Q: A lone arginine stands out among the hydrophobic, polar and acidic side chains of this helical site on Methyl-accepting chemotaxis protein 2, from Gammaproteobacteria.

The target sequence is: MALNAAIEAARAGDAGRGFSVVADEVRSLAANTQQSTERIQKTINTLQKVAREAVEDMRKSTQQAQAGVVDARENGESFEHVGAAIGTIADMNVQISSATEEQTAVANEINENVTMVARSVSEVVSGAEQSAMASQQLAELAQQLQSEAEKFKV

The starting design, a two-helix minibinder of 68 residues, is: NKIEKLIKEIQKLEAKRSKYASDLEKAIKKGGIKGLIEIIKLQPKILATTKQIIKKMRELSKELKKLS

Co-folded model of the target and the binder:
């Protein structure tokens, strides 16, 4: 059900249930997105640990190759290329972590906005109920006035 | 309507990002040079889909705010 249609149905008195479905869908979307973001952050943390260990292992291997003399230059150049790749990975991890923190903040904002819309819909439903009661009272009064007016007819 | 369209777009982007995240986990386990190559390919995809999700979520937040 479209959200605009849900609000229009709330004005007709039976749509609070329809909006509740869309609100639940938006909240579920936000929660699932946050859960996926937490999984990605956990994976990024594991990758940072693995990358740090790889850098330390390469540092030790370079020291051993330098002690061995003849092949140290070629081993050092290969380790420099791998080290640069690990540096690129670490930089991307920082960017991904920053983006996932921003996503979490926006998800919280969406939850707050859904809560505010839910309150507005409740107020519309309450106002529609008050209008219906007032209309019923007016109809009853109109019937009473018509009855009184009938007493003066000949 | 616009909100339902945005929800569907975010769900599609999240499914894509989830697949990249799963592939990243596999590349980490594989290790070695082949694993590093895969990680370097996957990180930009995860970052790009995250930024796309954020953009659509901000649009959703704005549309919801118009209703409040």
């Amino acid at each position: 059900m479209a959200l605009n249609a849900a609000i229009e149905a709330a004005r007709a008195g039976d749509a609070g249930r329809g909006f509740s479905v869309v609100a639940d869908e938006v909240r579920s979307l936000a929660a699932n997105t946050q859960q996926s973001t937490e999984r990605i952050q956990k994976t990024i943390n594991t990758l940072q640990k693995v990358a740090r260990e790889a850098v330390e292992d390469m540092r030790k291997s370079t020291q051993q190759a330098q002690a061995g003399v003849v092949d140290a230059r070629e081993n050092g150049e290969s380790f420099e290329h791998v080290g640069a790749a690990i540096g690129t990975i670490a930089d991307m991890n920082v960017q991904i972590s920053s983006a996932t923190e921003e996503q979490t903040a926006v998800a919280n904002e969406i939850n707050e906005n859904v809560t505010m819309v839910a309150r507005s819909v409740s107020e519309v439903v309450s106002g529609a109920e008050q209008s219906a009661m007032a209309s019923q009272q007016l109809a009853e009064l109109a019937q009473q006035l018509q009855s009184e007016a009938e007493k003066f007819k000949v | 309507n616009k909100i339902e369209k945005l929800i569907k777009e975010i769900q599609k982007l999240e499914a894509k990002r989830s697949k990249y995240a799963s592939d990243l986990e596999k590349a980490i386990k594989k290790g070695g040079i082949k694993g590093l190559i895969e990680i370097i390919k996957l990180q930009p995809k995860i970052l790009a889909t995250t930024k796309q999700i954020i953009k659509k979520m901000r649009e959703l937040s704005k549309e919801l705010k118009k209703l409040s």

What kind of evidence do we have?

A: Every structure and every shift in binding is computed, not measured.

Q: Binder L47, in helix 2, rests against target M92, Q95 and I96. Does the L47->M mutant gain or lose affinity?

A: It is predicted to lose a great deal, and has no reliable bound structure. Branched leucine may fit this patch better than flexible methionine.

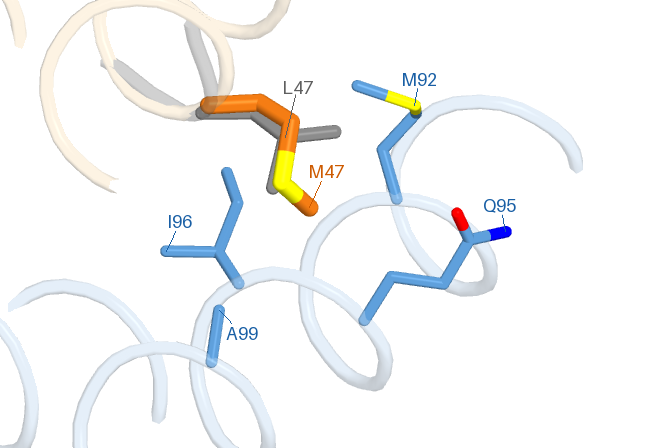
L47->M near target M92, Q95 and I96, with the old side chain gray, the new one orange and target residues blue. In every panel, a dashed line is a polar contact in that particular model; the text counts only contacts that most of the models share.

Q: The binder's terminal S68 touches target M116. Would skipping S68->F mean missing a better binder?

A: Yes, predicted binding improves, so the edit is carried forward. F68 lies against target N113, M116 and V117, probably covering hydrophobic surface that serine leaves exposed.

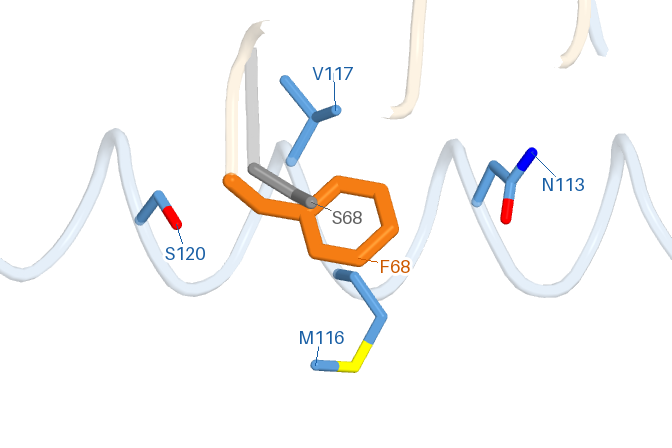
S68->F beside target N113, M116 and V117.

Q: In helix 2, binder Q43 contacts target I89, M92 and I96, and hydrogen-bonds to N93 and the I89 backbone. How does Q43->W compare with the best design so far?

A: It is expected to do far worse. W43 reaches target I44 and L47 and keeps the N93 bond, but leaves I89, while binder L47 loses target M92. The bulky ring may disturb nearby packing.

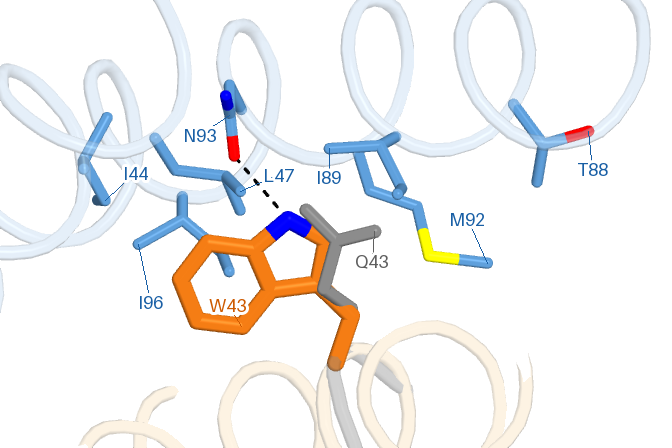
Q43->W among target I44, L47, I89, M92 and N93.

Q: Binder A21, in helix 1, grazes target I40. Is binding worse or better with A21->F and Q43->W together?

A: Neither; it is predicted to be about unchanged, and the pair is not kept. F21 covers target R39, I40 and T43, and W43 also meets T43. Since Q43->W alone fares so poorly, F21 appears to compensate, perhaps by filling space beside the tryptophan.

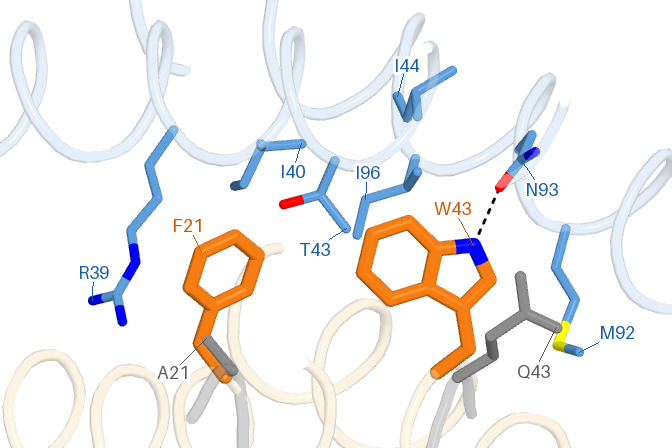
A21->F and Q43->W with target R39, I40, T43 and M92.

Q: Binder E14 hydrogen-bonds to target S36, L60 touches target I110, and L67 touches target L3 and V117. Does affinity rise or fall with E14->M, L47->M, L60->H and L67->I?

A: Computed affinity falls sharply, with no dependable placement on the target. L47->M is damaging alone and might be enough to explain this.

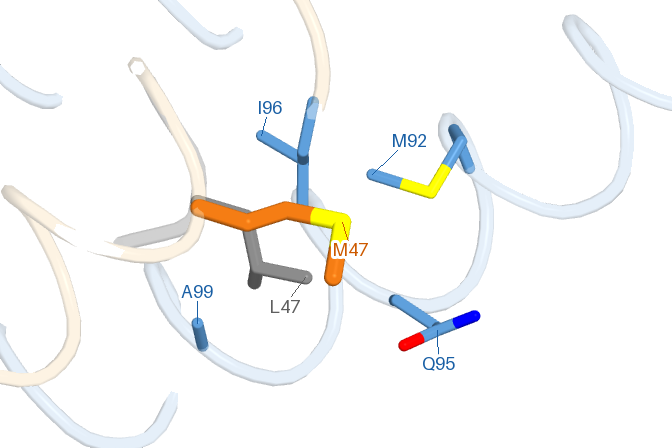
L47->M near target M92, Q95 and I96, with the mutant laid onto the earlier design's pose.

Q: Binder N1 touches target M1, I10 touches target L29, I54 meets target A99, E102 and Q103, and K65 meets target N113. Would I miss an improvement by dropping the mutant with N1->I, I10->W, I54->V and K65->Y?

A: No, predicted binding declines. W10 adds packing and a hydrogen bond to target T33, but I1 has no lasting contact, V54 loses target A99, and Y65 only brushes target N113. No single edit can be blamed.

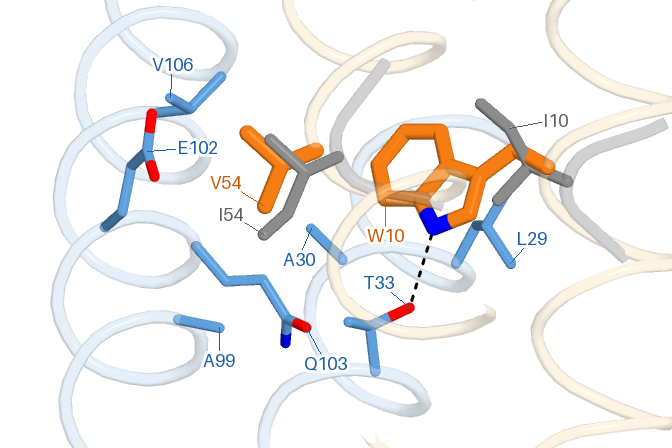
I10->W and I54->V with target L29, T33, E102 and Q103.

Q: Binder K2 has no regular partner, while I46 sits against target I40 and I96. How do N1->S, K2->P, I46->M and L67->F fare together?

A: They are predicted to fall far short of the best design so far. S1 and P2 make no stable contact, M46 loses target I96, and F67 trades target L3 for target I7 and a backbone hydrogen bond with S120. Looser central packing is one possible cause.

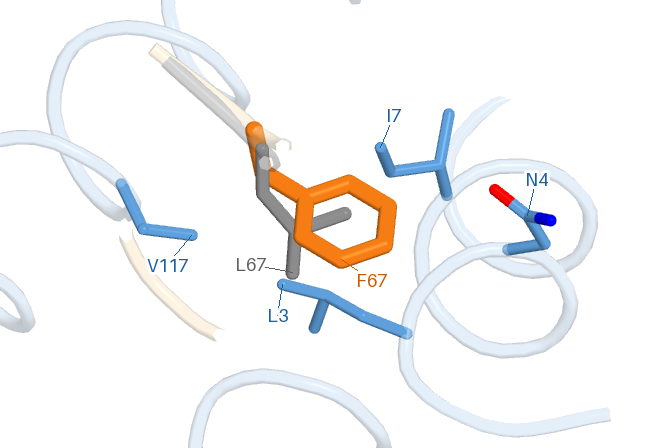
L67->F beside target L3, I7 and V117.

Q: Is binding worse or better with just N1->Q, at the binder tip that touches target M1?

A: Worse, by prediction. Q1 holds no steady contact, so the shorter asparagine may suit this tip better.

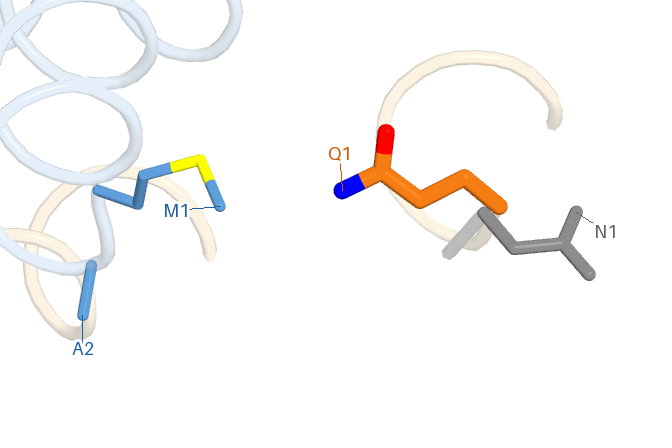
N1->Q near target M1 and A2.

Q: Binder I28, in helix 1, leans on target L47. Does pairing I28->T with Q43->W gain or lose affinity?

A: The modelled loss is large. T28 only skims target T43 and V50, and binder E25 loses its hydrogen bond to T43. Q43->W alone does similarly, so threonine need not be responsible.

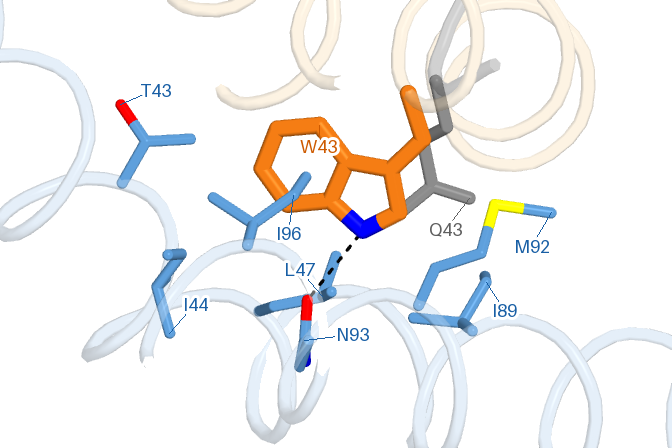
Q43->W among target I44, L47, M92, N93 and I96.

Q: I'm tempted to drop N1->Y, which also alters the contact with target M1. Would I miss a better binder?

A: No, binding is expected to weaken. Y1 merely grazes target A2 and L3, apparently finding nowhere to bury its ring.

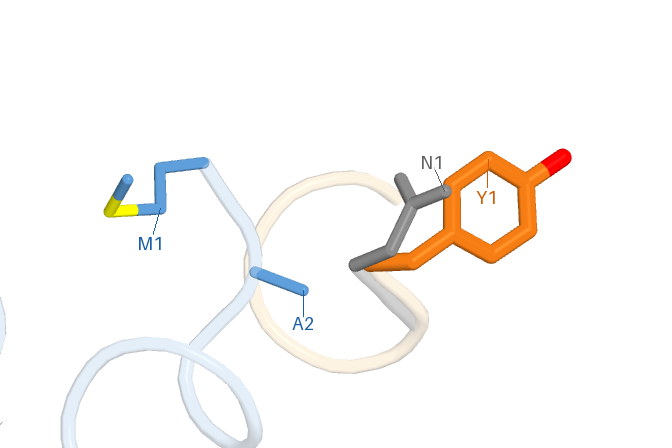
N1->Y near target M1 and A2.

Q: Binder L24 rests on target T43, and I53 lightly touches target T33 and Q103. Evaluate the mutant with N1->D, E14->I, L24->F and I53->F.

A: It is predicted to underperform badly, and its position on the target is uncertain. Crowding by the rings or loss of E14's hydrogen bond could contribute, but there are no contacts to judge by.

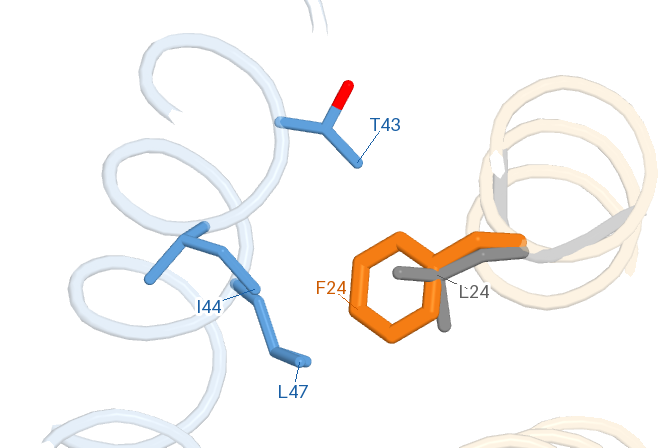
L24->F near target T43, I44 and L47, with the mutant overlaid on the earlier design's pose.

Q: Binder E38, in helix 2, has no steady target contact. Is binding worse or better when E38->K joins A21->F, Q43->W and I54->V?

A: Better, in the predictions, and all four edits are carried forward. F21 and W43 pack as they do in the double mutant, V54 touches target E102 and Q103, and K38 finds no partner. The advantage over that double mutant lies with E38->K, I54->V or both, though the contacts don't explain it.

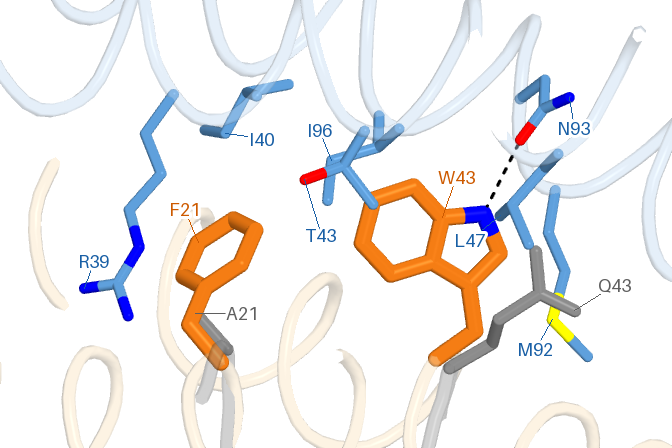
A21->F and Q43->W with target R39, T43, L47 and M92.

Q: Binder S22 just reaches target R39, and P44 lies against target M92. Does affinity rise or fall with S22->D and P44->K?

A: Predicted affinity rises, making this the best design so far. D22 forms a salt bridge with R39, K44 keeps the M92 contact, and binder I40 gains target T88. Charge pairing may help, as may removing a proline from helix 2, but the effects are not separated.

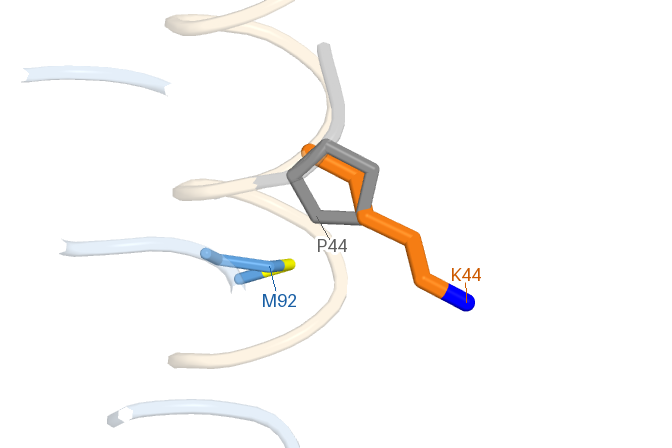
P44->K beside target M92.

Q: Binder I28 now touches target T46 and L47. Would passing over I28->T alone cost me an improvement?

A: No, predicted binding is about the same, and I28 stays. T28 keeps T46 but loses L47, suggesting that this contact is dispensable here.

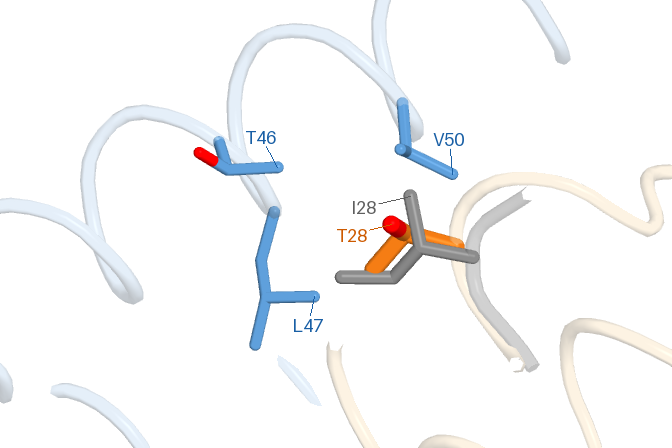
I28->T near target T46, L47 and V50.

Q: Binder L60, in helix 2, contacts target I110. How does L60->M compare?

A: It is expected to roughly match the best design so far, so L60 remains. M60 also touches I110, which seems to accept either hydrophobic side chain.

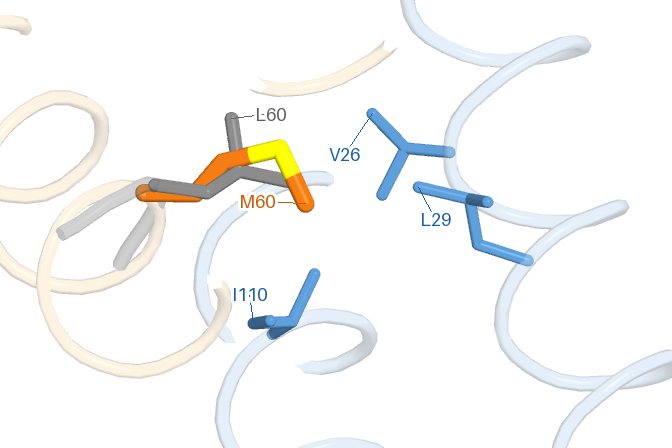
L60->M with target V26, L29 and I110.

Q: Binder R17 hydrogen-bonds to target S36 and Q103, and K51 grazes target Q95 and A99. Binder R58 pairs with target E102 and touches V106, while binder L64 meets target N113 and V114. Is binding worse or better with R17->A, K51->R, R58->N and L64->I?

A: Far worse, as computed, with no trustworthy bound arrangement. Alanine cannot make R17's hydrogen bonds, nor asparagine R58's salt bridge. Both are plausible causes, but neither is isolated.

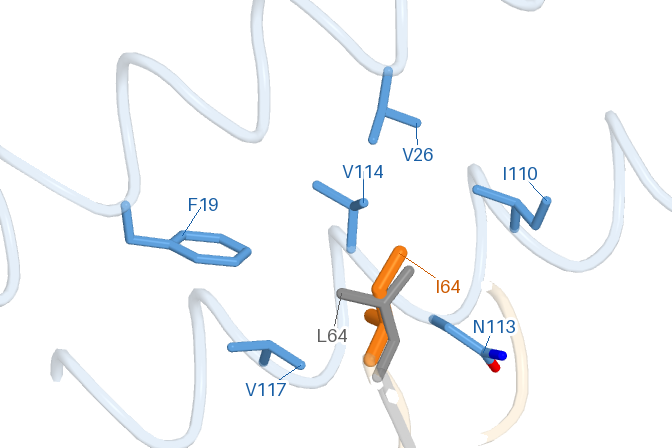
L64->I near target N113, V114 and V117, with the mutant placed on the earlier design's pose.

Q: Binder S61, in helix 2, hydrogen-bonds to target E109 and N113. Does S61->D gain or lose affinity?

A: Neither; predicted affinity is roughly conserved, and S61 stays. D61 still bonds to N113 and rests against target E109 and I110, which may offset repulsion from E109's negative charge.

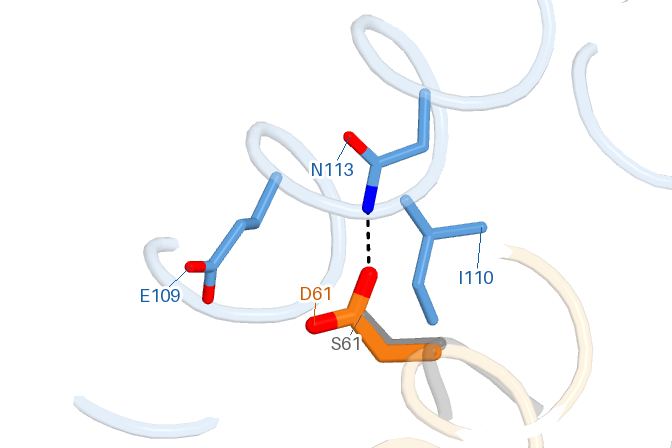
S61->D beside target E109, I110 and N113.

Q: Binder D22 pairs with target R39, W43 spans target T43, I44, L47, M92 and I96, V54 meets target E102 and Q103, and F68 covers target N113, M116 and V117. Would I miss anything by dropping the combined reversion D22->S, W43->Q, V54->I and F68->S?

A: No, predicted binding declines steeply. S22 offers R39 only a hydrogen bond, Q43 regains target I89 but loses T43, I44 and L47, and S68 loses target N113, although I54 recovers target A99. Giving up the rings and the salt bridge probably outweighs those gains.

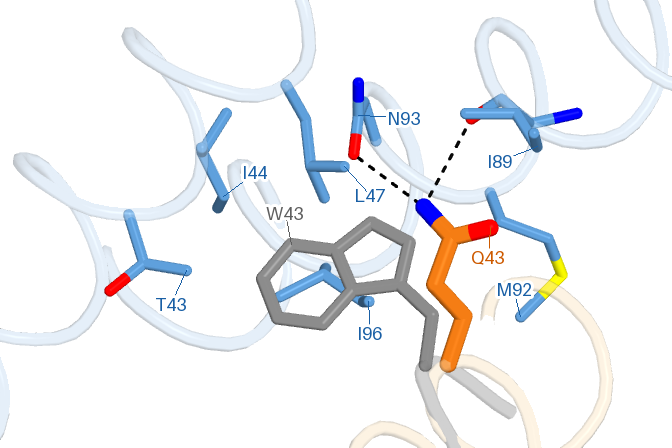
W43->Q among target T43, I44, L47, I89 and M92.

Q: Which design comes out best overall?

A: The one carrying A21->F, S22->D, E38->K, Q43->W, P44->K, I54->V and S68->F. It is predicted to bind far better than the start, with a confidently modelled interface.

Its sequence is: NKIEKLIKEIQKLEAKRSKYFDDLEKAIKKGGIKGLIKIIKLWKKILATTKQIVKKMRELSKELKKLF

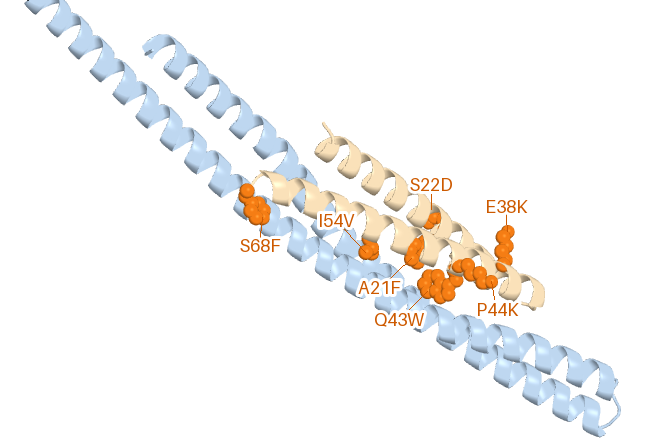
The final complex, with the target pale blue, the binder pale orange and side chains that differ from the start as orange spheres.

Q: What does this target want from a binder?

A: The predictions favor hydrophobic packing along its helices. That means phenylalanine at binder position 68 over target M116 and V117, leucine at binder 47 against target Q95 and I96, and binder F21 accompanying W43 around target T43. Binder M57, L60 and L64 continue that strip.

They also favor designs with complementary polar partners: acidic binder D22 and E25 beside target R39, binder R17 bonding to target S36 and Q103, and binder R58 paired with target E102. That support comes from contacts and combined edits. Binder positions 28, 60 and 61 appear more forgiving, accepting threonine, methionine and aspartate respectively.

The predictions argue against methionine at binder 47, W43 without F21, replacing N1 with glutamine or tyrosine and, less certainly, removing R17 and R58 together.